Client: My starting design is a nanobody against a Bacteroidales methylated-DNA--[protein]-cysteine S-methyltransferase, a DNA repair enzyme. How does it sit?

Target: MSNQERQSRYKIIPITVDDEKNLTIRYDSFDSIYGHIFVAATDKGICYLGIGDEPEMLEELKKRFLNAVLVKQKNQMIKDAVTQVSNPNATTEITFHLKGTEFQLNVWDELLNTKVGETCSYMHIAEKIGRPKAVRAVASAIGQNPVTFLIPCHRIIRSDGTLGGYYWGLDIKKKILKHESTI

Starting nanobody: EVQLQASGGGFVQPGGSLRLSCAASGSTFGIYAIGWFRQAPGKEREFVSAIRTTGRGKSYYADSVKGRFTISRDNSKNTVYLQMNSLRAEDTATYYCAPLYRNGPPDEYDYWGQGTQVTVSS

Co-folded model of the target and the binder:
């Protein structure tokens, strides 16, 4: 019962080998204060979100799901994702349908326990999943997050409180964190 | 996970040229760019150049190498190249290539692998 209301809003379903045989992935794009957003979903949930141009994001998605049928078509899951991106404090229910190792899925699931306007360290995430000696692997999993923003990798920072070194998405991370701090 | 192998270093006189290669194997999902970095003895590792892994391959350069170095990619070979022209003594360093993830970790967690030595001297 004490599993926080956050977890009742979010659910991760792993993409199985059988799922990949017959995937149809629907996608659409929209503009946001963070940049251009590309969102994709299977019949079971959101499987990809990227901040960038649609052709680039389609290229990434095709590389990930070689056998999937990709259709540009908005559906309710995509609309719900758009609502949540546009209003981080919304209580929108989101189901994710994710491809990843068990370790990666555990890391991404723990990210969903973070709160708007707060940050924590990579070490904190490693401790929360019971793997305190695996901080490097945790950081790698966070970097490979397939659903940017909604799985909130932007809230994870260095133990000394800094965002980190040379990152191409650092301006976006700073912008998201700044916006979250004001709402 | 991606594996990156840097190669192509060597000895060259000032003003000379070298081409470095960074061969990729494994999955490139989530990688925003492939970057070149260098580290001279007694100095901190520094950014040199990067190229986007998708689209037209937008390229980025440190100020110290702009106009002299050109980064490119060959998707058929899964390889990124760094063409280094007009080399100077201060370009002497071990050169590394690394993945730059879209949602990337801090640099202290980056995998650097083996580098390739570039030595510029008369």
């Amino acid at each position: 019962m004490s599993n926080q209301e956050r977890q009742s809003r979010y659910k991760i379903i792993p993409i199985t080998v059988d799922d990949e045989k017959n995937l149809t992935i629907r996608y659409d794009s929209f503009d946001s204060i963070y940049g251009h957003i590309f969102v994709a979903a299977t019949d079971k949930g959101i499987c990809y979100l990227g901040i960038g141009d649609e052709p680039e994001m389609l290229e990434e998605l095709k590389k990930r799901f070689l056998n999937a049928v990709l259709v540009k078509q908005k559906n309710q899951m995509i609309k719900d994702a758009v609502t949540q991106v546009s209003n981080p404090n919304a209580t929108t229910e989101i189901t994710f349908h994710l491809k990843g190792t068990e370790f990666q899925l555990n890391v991404w699931d723990e990210l969903l326990n973070t709160k708007v306007g707060e940050t924590c360290s990579y070490m904190h995430i490693a401790e929360k999943i019971g793997r305190p000696k695996a901080v490097r692997a945790v950081a790698s999993a966070i970097g490979q997050n397939p659903v940017t923003f909604l799985i909130p990798c932007h809230r994870i920072i260095r133990s000394d409180g800094t965002l980190g070194g040379y990152y191409w998405g650092l301006d976006i991370k700073k912008k998201i964190l700044k916006h979250e701090s004001t709402i | 996970e991606v594996q990156l192998q840097a190669s192509g270093g060597g000895f060259v006189q000032p003003g000379g040229s070298l081409r470095l290669s960074c061969a990729a194997s494994g999955s490139t999902f989530g990688i925003y760019a492939i970057g070149w970095f260098r580290q001279a003895p007694g100095k901190e590792r520094e950014f040199v150049s990067a190229i986007r892994t998708t689209g037209r391959g937008k390229s980025y350069y440190a100020d110290s190498v702009k106009g002299r170095f050109t980064i490119s990619r060959d998707n058929s070979k899964n390889t990124v190249y760094l063409q280094m022209n007009s080399l100077r003594a201060e370009d002497t360093a071990t050169y590394y290539c690394a993945p730059l993830y879209r949602n990337g970790p801090p640099d202290e967690y980056d995998y650097w692998g083996q580098g390739t030595q570039v030595t510029v001297s008369s």

Consultant: Every structure and outcome here is computed, and none is measured. Numbering runs sequentially along each chain, without an antibody scheme. The binder's CDR3 lies across target Arg136, Gly143 and Thr148, while CDR2 meets the acidic helix bearing Glu56 and Glu59. Residues from the framework and all three loops surround target Trp168.

Client: What does Arg102Asn do? That CDR3 arginine forms a salt bridge with target Glu60.

Consultant: The variant ranks worse, with no reliable placement on the target. Asparagine is shorter and neutral, so the lost charge pair probably matters in this setting.

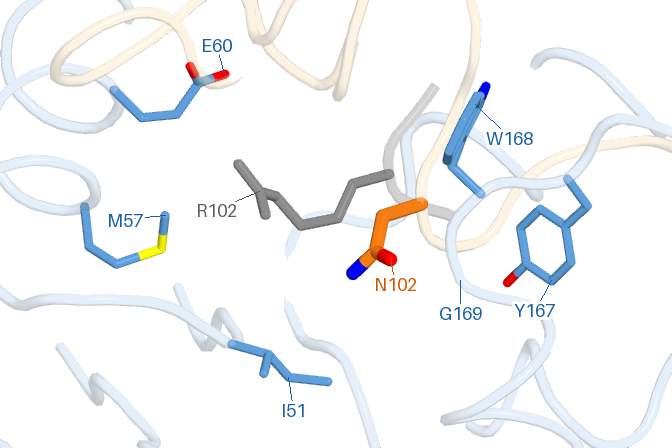
Arg102Asn near target Glu60 and Trp168, with the old side chain gray, the new one orange and target residues blue. In every panel, a dashed line is a polar contact in that particular model; the text counts only contacts that most of the models share.

Client: And Phe29Leu/Tyr32Pro/Tyr109Gly? In CDR1, Phe29 rests against target Tyr48, Arg64 and Pro146, and Tyr32 against Trp168. CDR3's Tyr109 covers target Tyr122, Val135, Arg136 and Ala139.

Consultant: Computed binding goes down sharply, and the pose is uncertain. Three aromatic rings disappear and proline restricts the backbone, but no single substitution can be blamed.

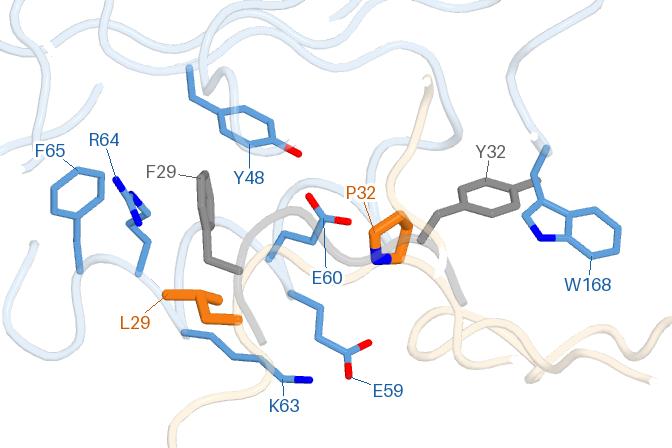
Phe29Leu and Tyr32Pro, laid onto the earlier pose, near target Tyr48, Arg64 and Trp168.

Client: What about Leu100Lys/Tyr101Ser/Asn103Ser in CDR3? Leu100 touches target Trp168, and Tyr101 touches Gly143 and Gln144. Asn103 sits by target Cys153, hydrogen bonding to Thr148 and the Asn145 backbone.

Consultant: It comes out far behind in the prediction, without a dependable pose. Two smaller side chains and a new charge may together undo the loop's fit.

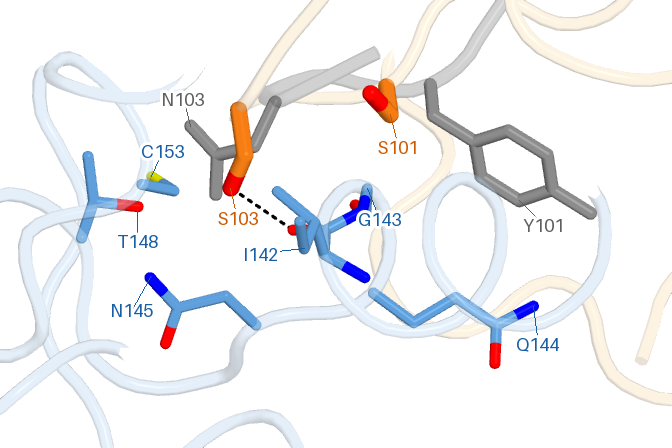
Asn103Ser and Tyr101Ser beside target Gly143, Gln144, Thr148 and Cys153.

Client: CDR2's Gly55 makes a backbone hydrogen bond to target Glu59. How does Gly55Leu fare?

Consultant: The ranking is essentially level. Leucine keeps that bond and leans on Glu59, but binder Thr54 loses its bond to target Glu56, and binder Phe29 leaves target Tyr48 and Pro146. Gain and loss seem to cancel.

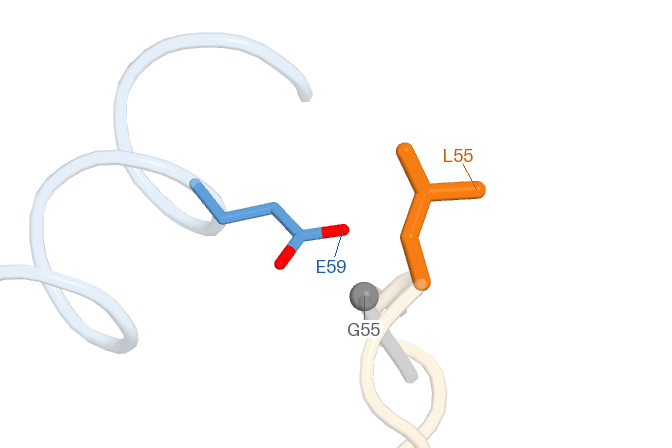
Gly55Leu at target Glu59, with the old binder laid onto the new pose.

Client: And Arg52Gln, where the CDR2 arginine pairs with target Glu56?

Consultant: Computed binding hardly moves. Glutamine only grazes Glu56, suggesting that this salt bridge contributes little. The starting design remains the current lead.

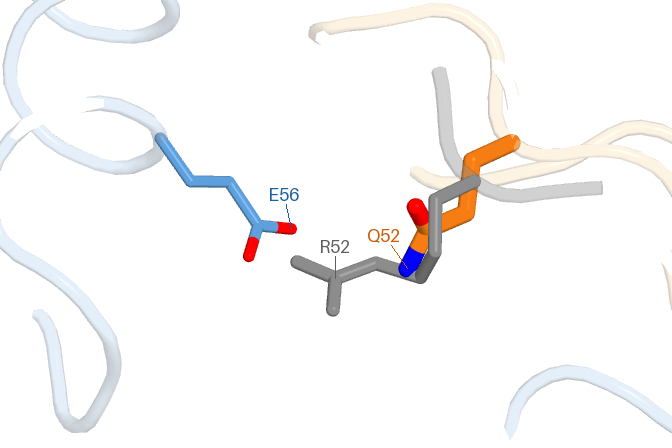
Arg52Gln beside target Glu56.

Client: Nearby, Thr54 hydrogen bonds to target Glu56 and touches Glu59. What happens with Thr54Met?

Consultant: This ranks better and becomes the current lead. Methionine lies along target Glu56, Glu59, Glu60 and Lys63. Charged residues have nonpolar stems, and covering them probably repays the lost hydrogen bond. The binder's Gly30 backbone also gains a bond to target Glu60.

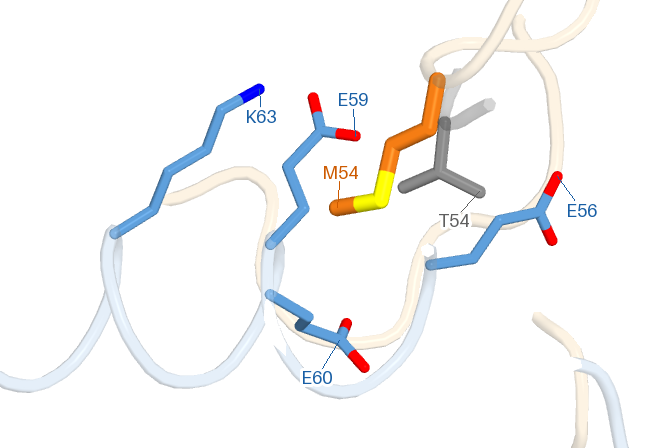
Thr54Met among target Glu56, Glu59, Glu60 and Lys63.

Client: How about Phe29Gly/Ile31Leu/Asn103Gly? Phe29 now meets target Glu60 as well as its earlier partners, Ile31 brushes Glu60, and Asn103 still bonds to target Thr148 and Asn145.

Consultant: The variant ranks far worse, and its position cannot be trusted. The glycines strip well-connected side chains from CDR1 and CDR3 and may loosen both loops, though their effects cannot be separated.

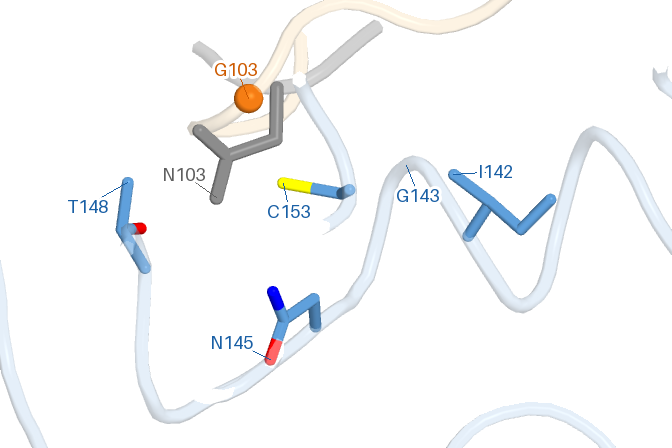
Asn103Gly near target Gly143, Asn145, Thr148 and Cys153.

Client: Tyr111, at the end of CDR3, just skims target Arg136. What does Tyr111Leu do?

Consultant: It comes out about even, so tyrosine stays. Leucine rests more fully against Arg136, but this peripheral position appears to accept either side chain.

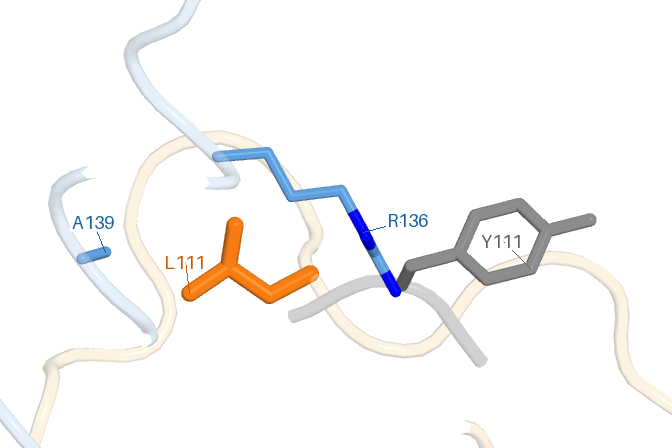
Tyr111Leu beside target Arg136 and Ala139.

Client: And Tyr32Lys, replacing the CDR1 ring that lies against target Trp168?

Consultant: Computed binding goes up, and this is now the current lead. Lysine keeps the Trp168 contact and adds a salt bridge to target Glu56. A nonpolar stem with a positive tip plausibly suits a spot between an aromatic ring and an acidic helix.

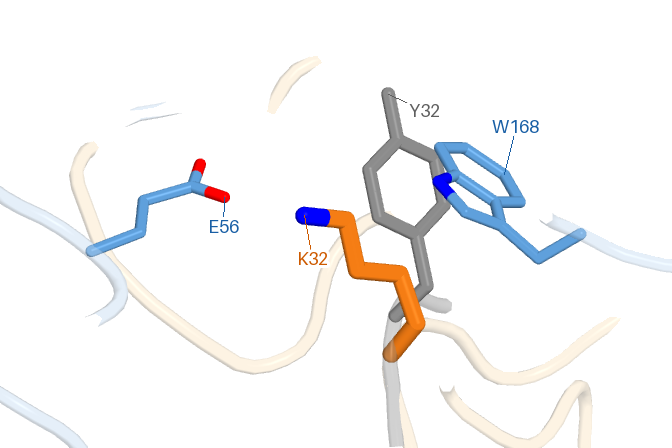
Tyr32Lys with target Glu56 and Trp168.

Client: What of Gly30Val in CDR1, where the glycine backbone bonds to target Glu60?

Consultant: That variant falls behind in the prediction. Valine touches target Gln144, but the Glu60 bond goes, and binder Phe29 loses its contacts with target Tyr48, Glu60 and Gln144. Binder Arg102 also approaches the like-charged target Arg64. The branched side chain probably displaces the loop.

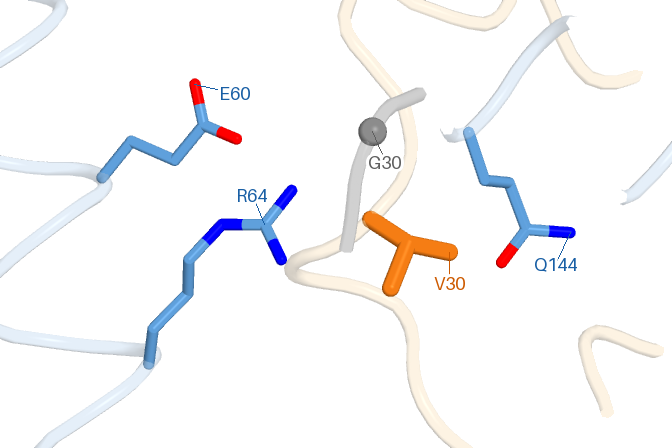
Gly30Val near target Glu60, Arg64 and Gln144.

Client: Consider Met54Ser/Tyr101Phe/Asp107Glu. Met54 lines the acidic helix, Tyr101 covers target Ser140, Gly143 and Gln144, and CDR3's Asp107 now lightly touches target Gly165 and Tyr166.

Consultant: It ranks worse. Phenylalanine keeps tyrosine's contacts, glutamate only brushes target Arg158, and serine scarcely reaches the helix. Losing methionine's coverage is the likeliest cause, though this variant does not isolate it.

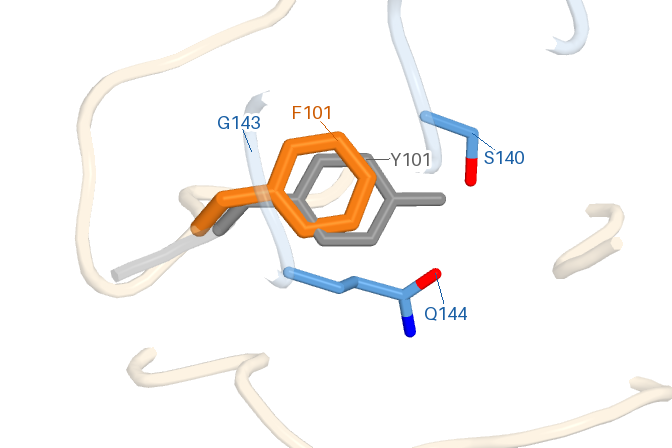
Tyr101Phe against target Ser140, Gly143 and Gln144.

Client: And Tyr101Asp alone, at that same patch?

Consultant: Computed binding drops steeply, and no credible pose emerges. Target Gly143 has no side chain, leaving a surface that a flat ring can cover. Short, charged aspartate presumably cannot do the same.

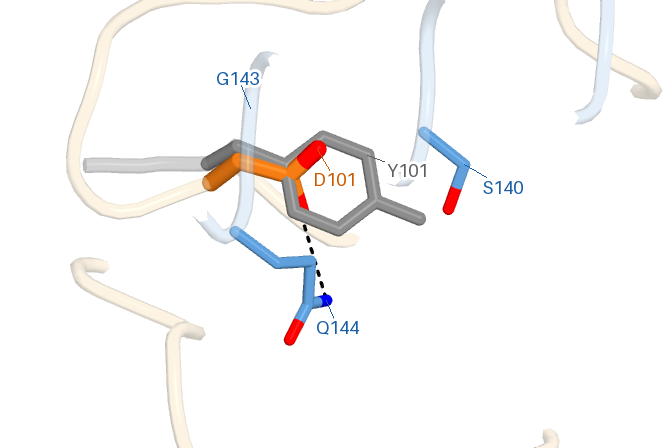
Tyr101Asp by target Ser140, Gly143 and Gln144.

Client: What about Arg102Asn/Asn103Phe/Gly104Ala? Arg102 now pairs with target Glu60 and hydrogen bonds to Tyr48, Thr148 and nearby backbone. Asn103 bonds to target Gly143, Asn145 and Thr148, while Gly104 grazes target Tyr122 and Trp168.

Consultant: The combination comes out ahead and becomes the current lead. Phe103 settles among target Thr148, Cys153, His154, Gly169, Ile172, Lys173 and Ile176, with backbone bonds to Trp168 and Lys173. Asn102 and Ala104 make only light contact, and binder Lys32 now pairs with target Glu60.

Filling that largely nonpolar pocket is the likely gain, although the substitutions arrive together. Arg102Asn alone ranks worse in the starting design, so its effect may depend on its neighbors.

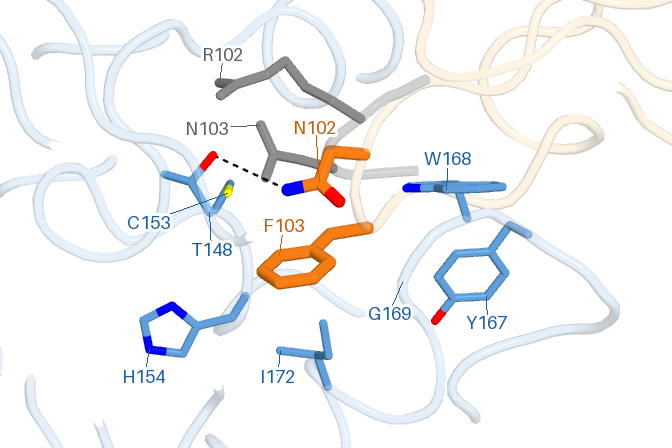
Asn103Phe and Arg102Asn near target Thr148, Cys153, His154, Trp168 and Ile172.

Client: CDR3's Asp110 now forms a salt bridge with target Arg136. How does Asp110Glu do?

Consultant: It ranks better and takes over as the current lead. The salt bridge gives way to a backbone hydrogen bond to Arg136. Binder Asp107 gains one too, and binder Tyr111 settles against the same arginine. The longer side chain may let the loop sit more favorably.

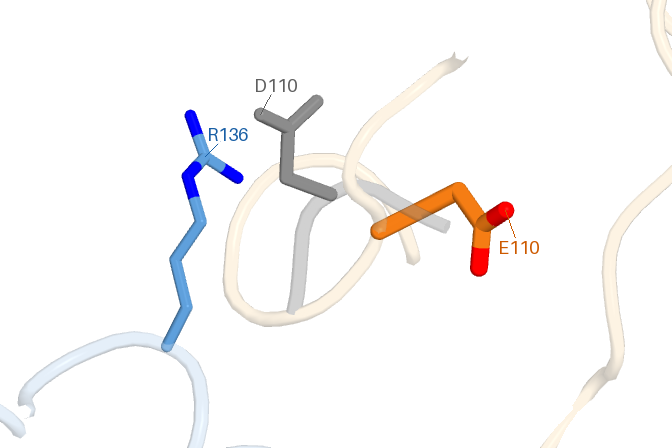
Asp110Glu beside target Arg136.

Client: And Phe103Gly/Pro105Gly/Glu110Asp? Phe103 fills the pocket, Pro105 rests on target Tyr167, and Glu110 has its backbone bond to target Arg136.

Consultant: This lands far behind in the prediction. Gly103 offers only a backbone bond to target Tyr122, and Gly105 hardly reaches Tyr167. Asp110 restores the salt bridge, but binder Asp107 and Tyr111 lose their Arg136 contacts. An empty pocket and a floppier loop probably add to the cost of reverting position 110.

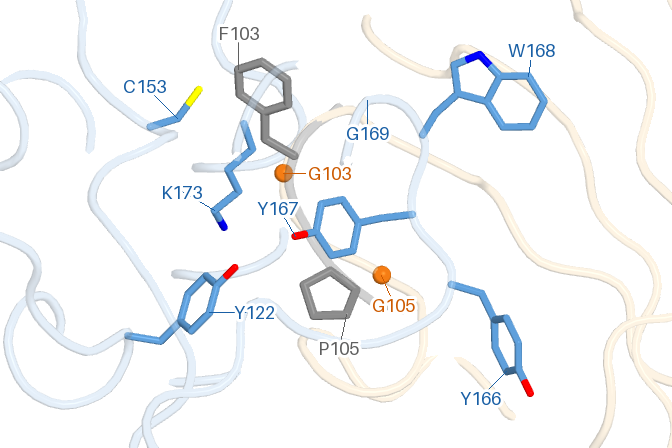
Phe103Gly and Pro105Gly near target Tyr122, Cys153, Tyr167 and Lys173.

Client: What does Ala33Lys/Leu100Trp/Phe103Leu do? CDR1's Ala33 touches target Trp168, Leu100 skims target Tyr166 and Trp168, and Phe103 occupies the pocket.

Consultant: Computed binding goes down a long way. Lys33 and Trp100 both contact Trp168, but the pose shifts. Leu103 retains only target Thr148, Ile172 and Lys173, and its backbone bonds are gone. Crowding around Trp168 and an underfilled pocket could both contribute.

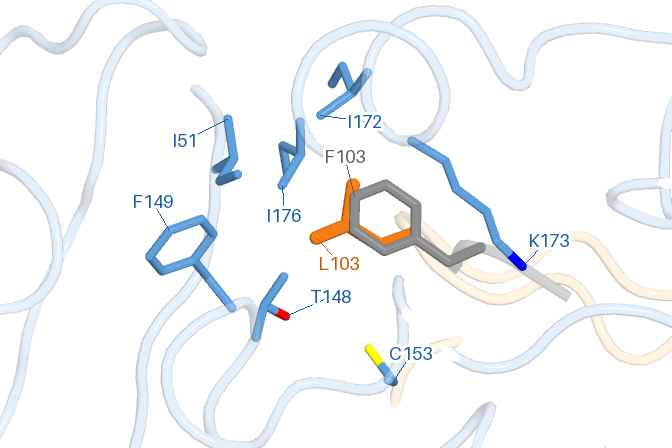
Phe103Leu among target Thr148, Cys153, Ile172, Lys173 and Ile176.

Client: And Lys32Asn? The lysine pairs with target Glu60 and lies against Trp168.

Consultant: The variant ranks worse. Asparagine keeps the Trp168 contact but loses the salt bridge. Since tyrosine also trails lysine here, the positive charge seems to be what helps.

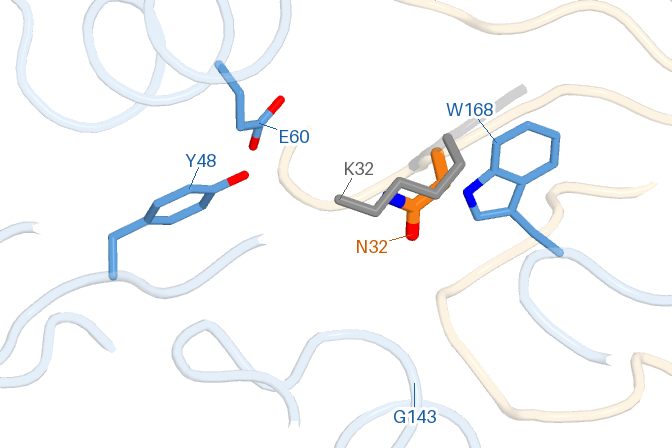
Lys32Asn near target Glu60 and Trp168.

Client: Which design comes out best overall?

Consultant: The one carrying Tyr32Lys/Thr54Met/Arg102Asn/Asn103Phe/Gly104Ala/Asp110Glu. It ranks far better than the start, and its interface is predicted with confidence.

Final nanobody: EVQLQASGGGFVQPGGSLRLSCAASGSTFGIKAIGWFRQAPGKEREFVSAIRTMGRGKSYYADSVKGRFTISRDNSKNTVYLQMNSLRAEDTATYYCAPLYNFAPPDEYEYWGQGTQVTVSS

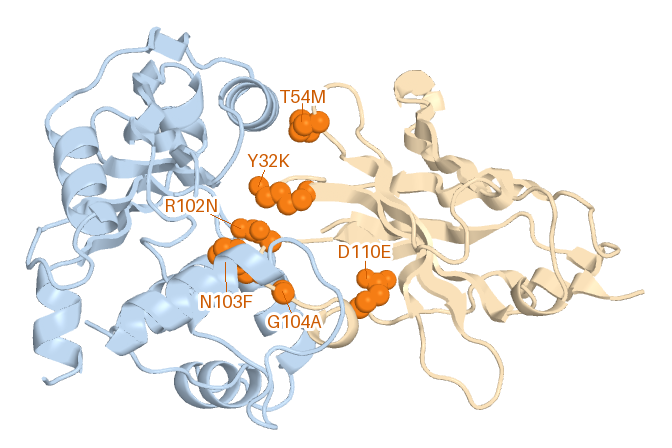
The whole final complex, target pale blue and binder pale orange, with side chains that differ from the start as orange spheres.

Client: So what does this target want from a binder?

Consultant: The predictions favor aromatic rings in CDR3: one at binder 101 over target Gly143 and Gln144, and phenylalanine at 103 in the pocket by target Cys153 and Ile172, so far seen only alongside Asn102 and Ala104. Along the acidic helix, they favor a long positive side chain at binder 32, a long nonpolar one at 54, and glycine at 30 beside Phe29. Near target Arg136, glutamate at binder 110 outranks aspartate.

Binder positions 52, 55 and 111 tolerate the substitutions tried. Avoid aspartate at 101, valine at 30 and losing the charge at 32. On the weaker evidence of combined substitutions, also avoid shrinking binder residues 29, 54, 103 or 109, or adding bulk at 33 and 100 around target Trp168.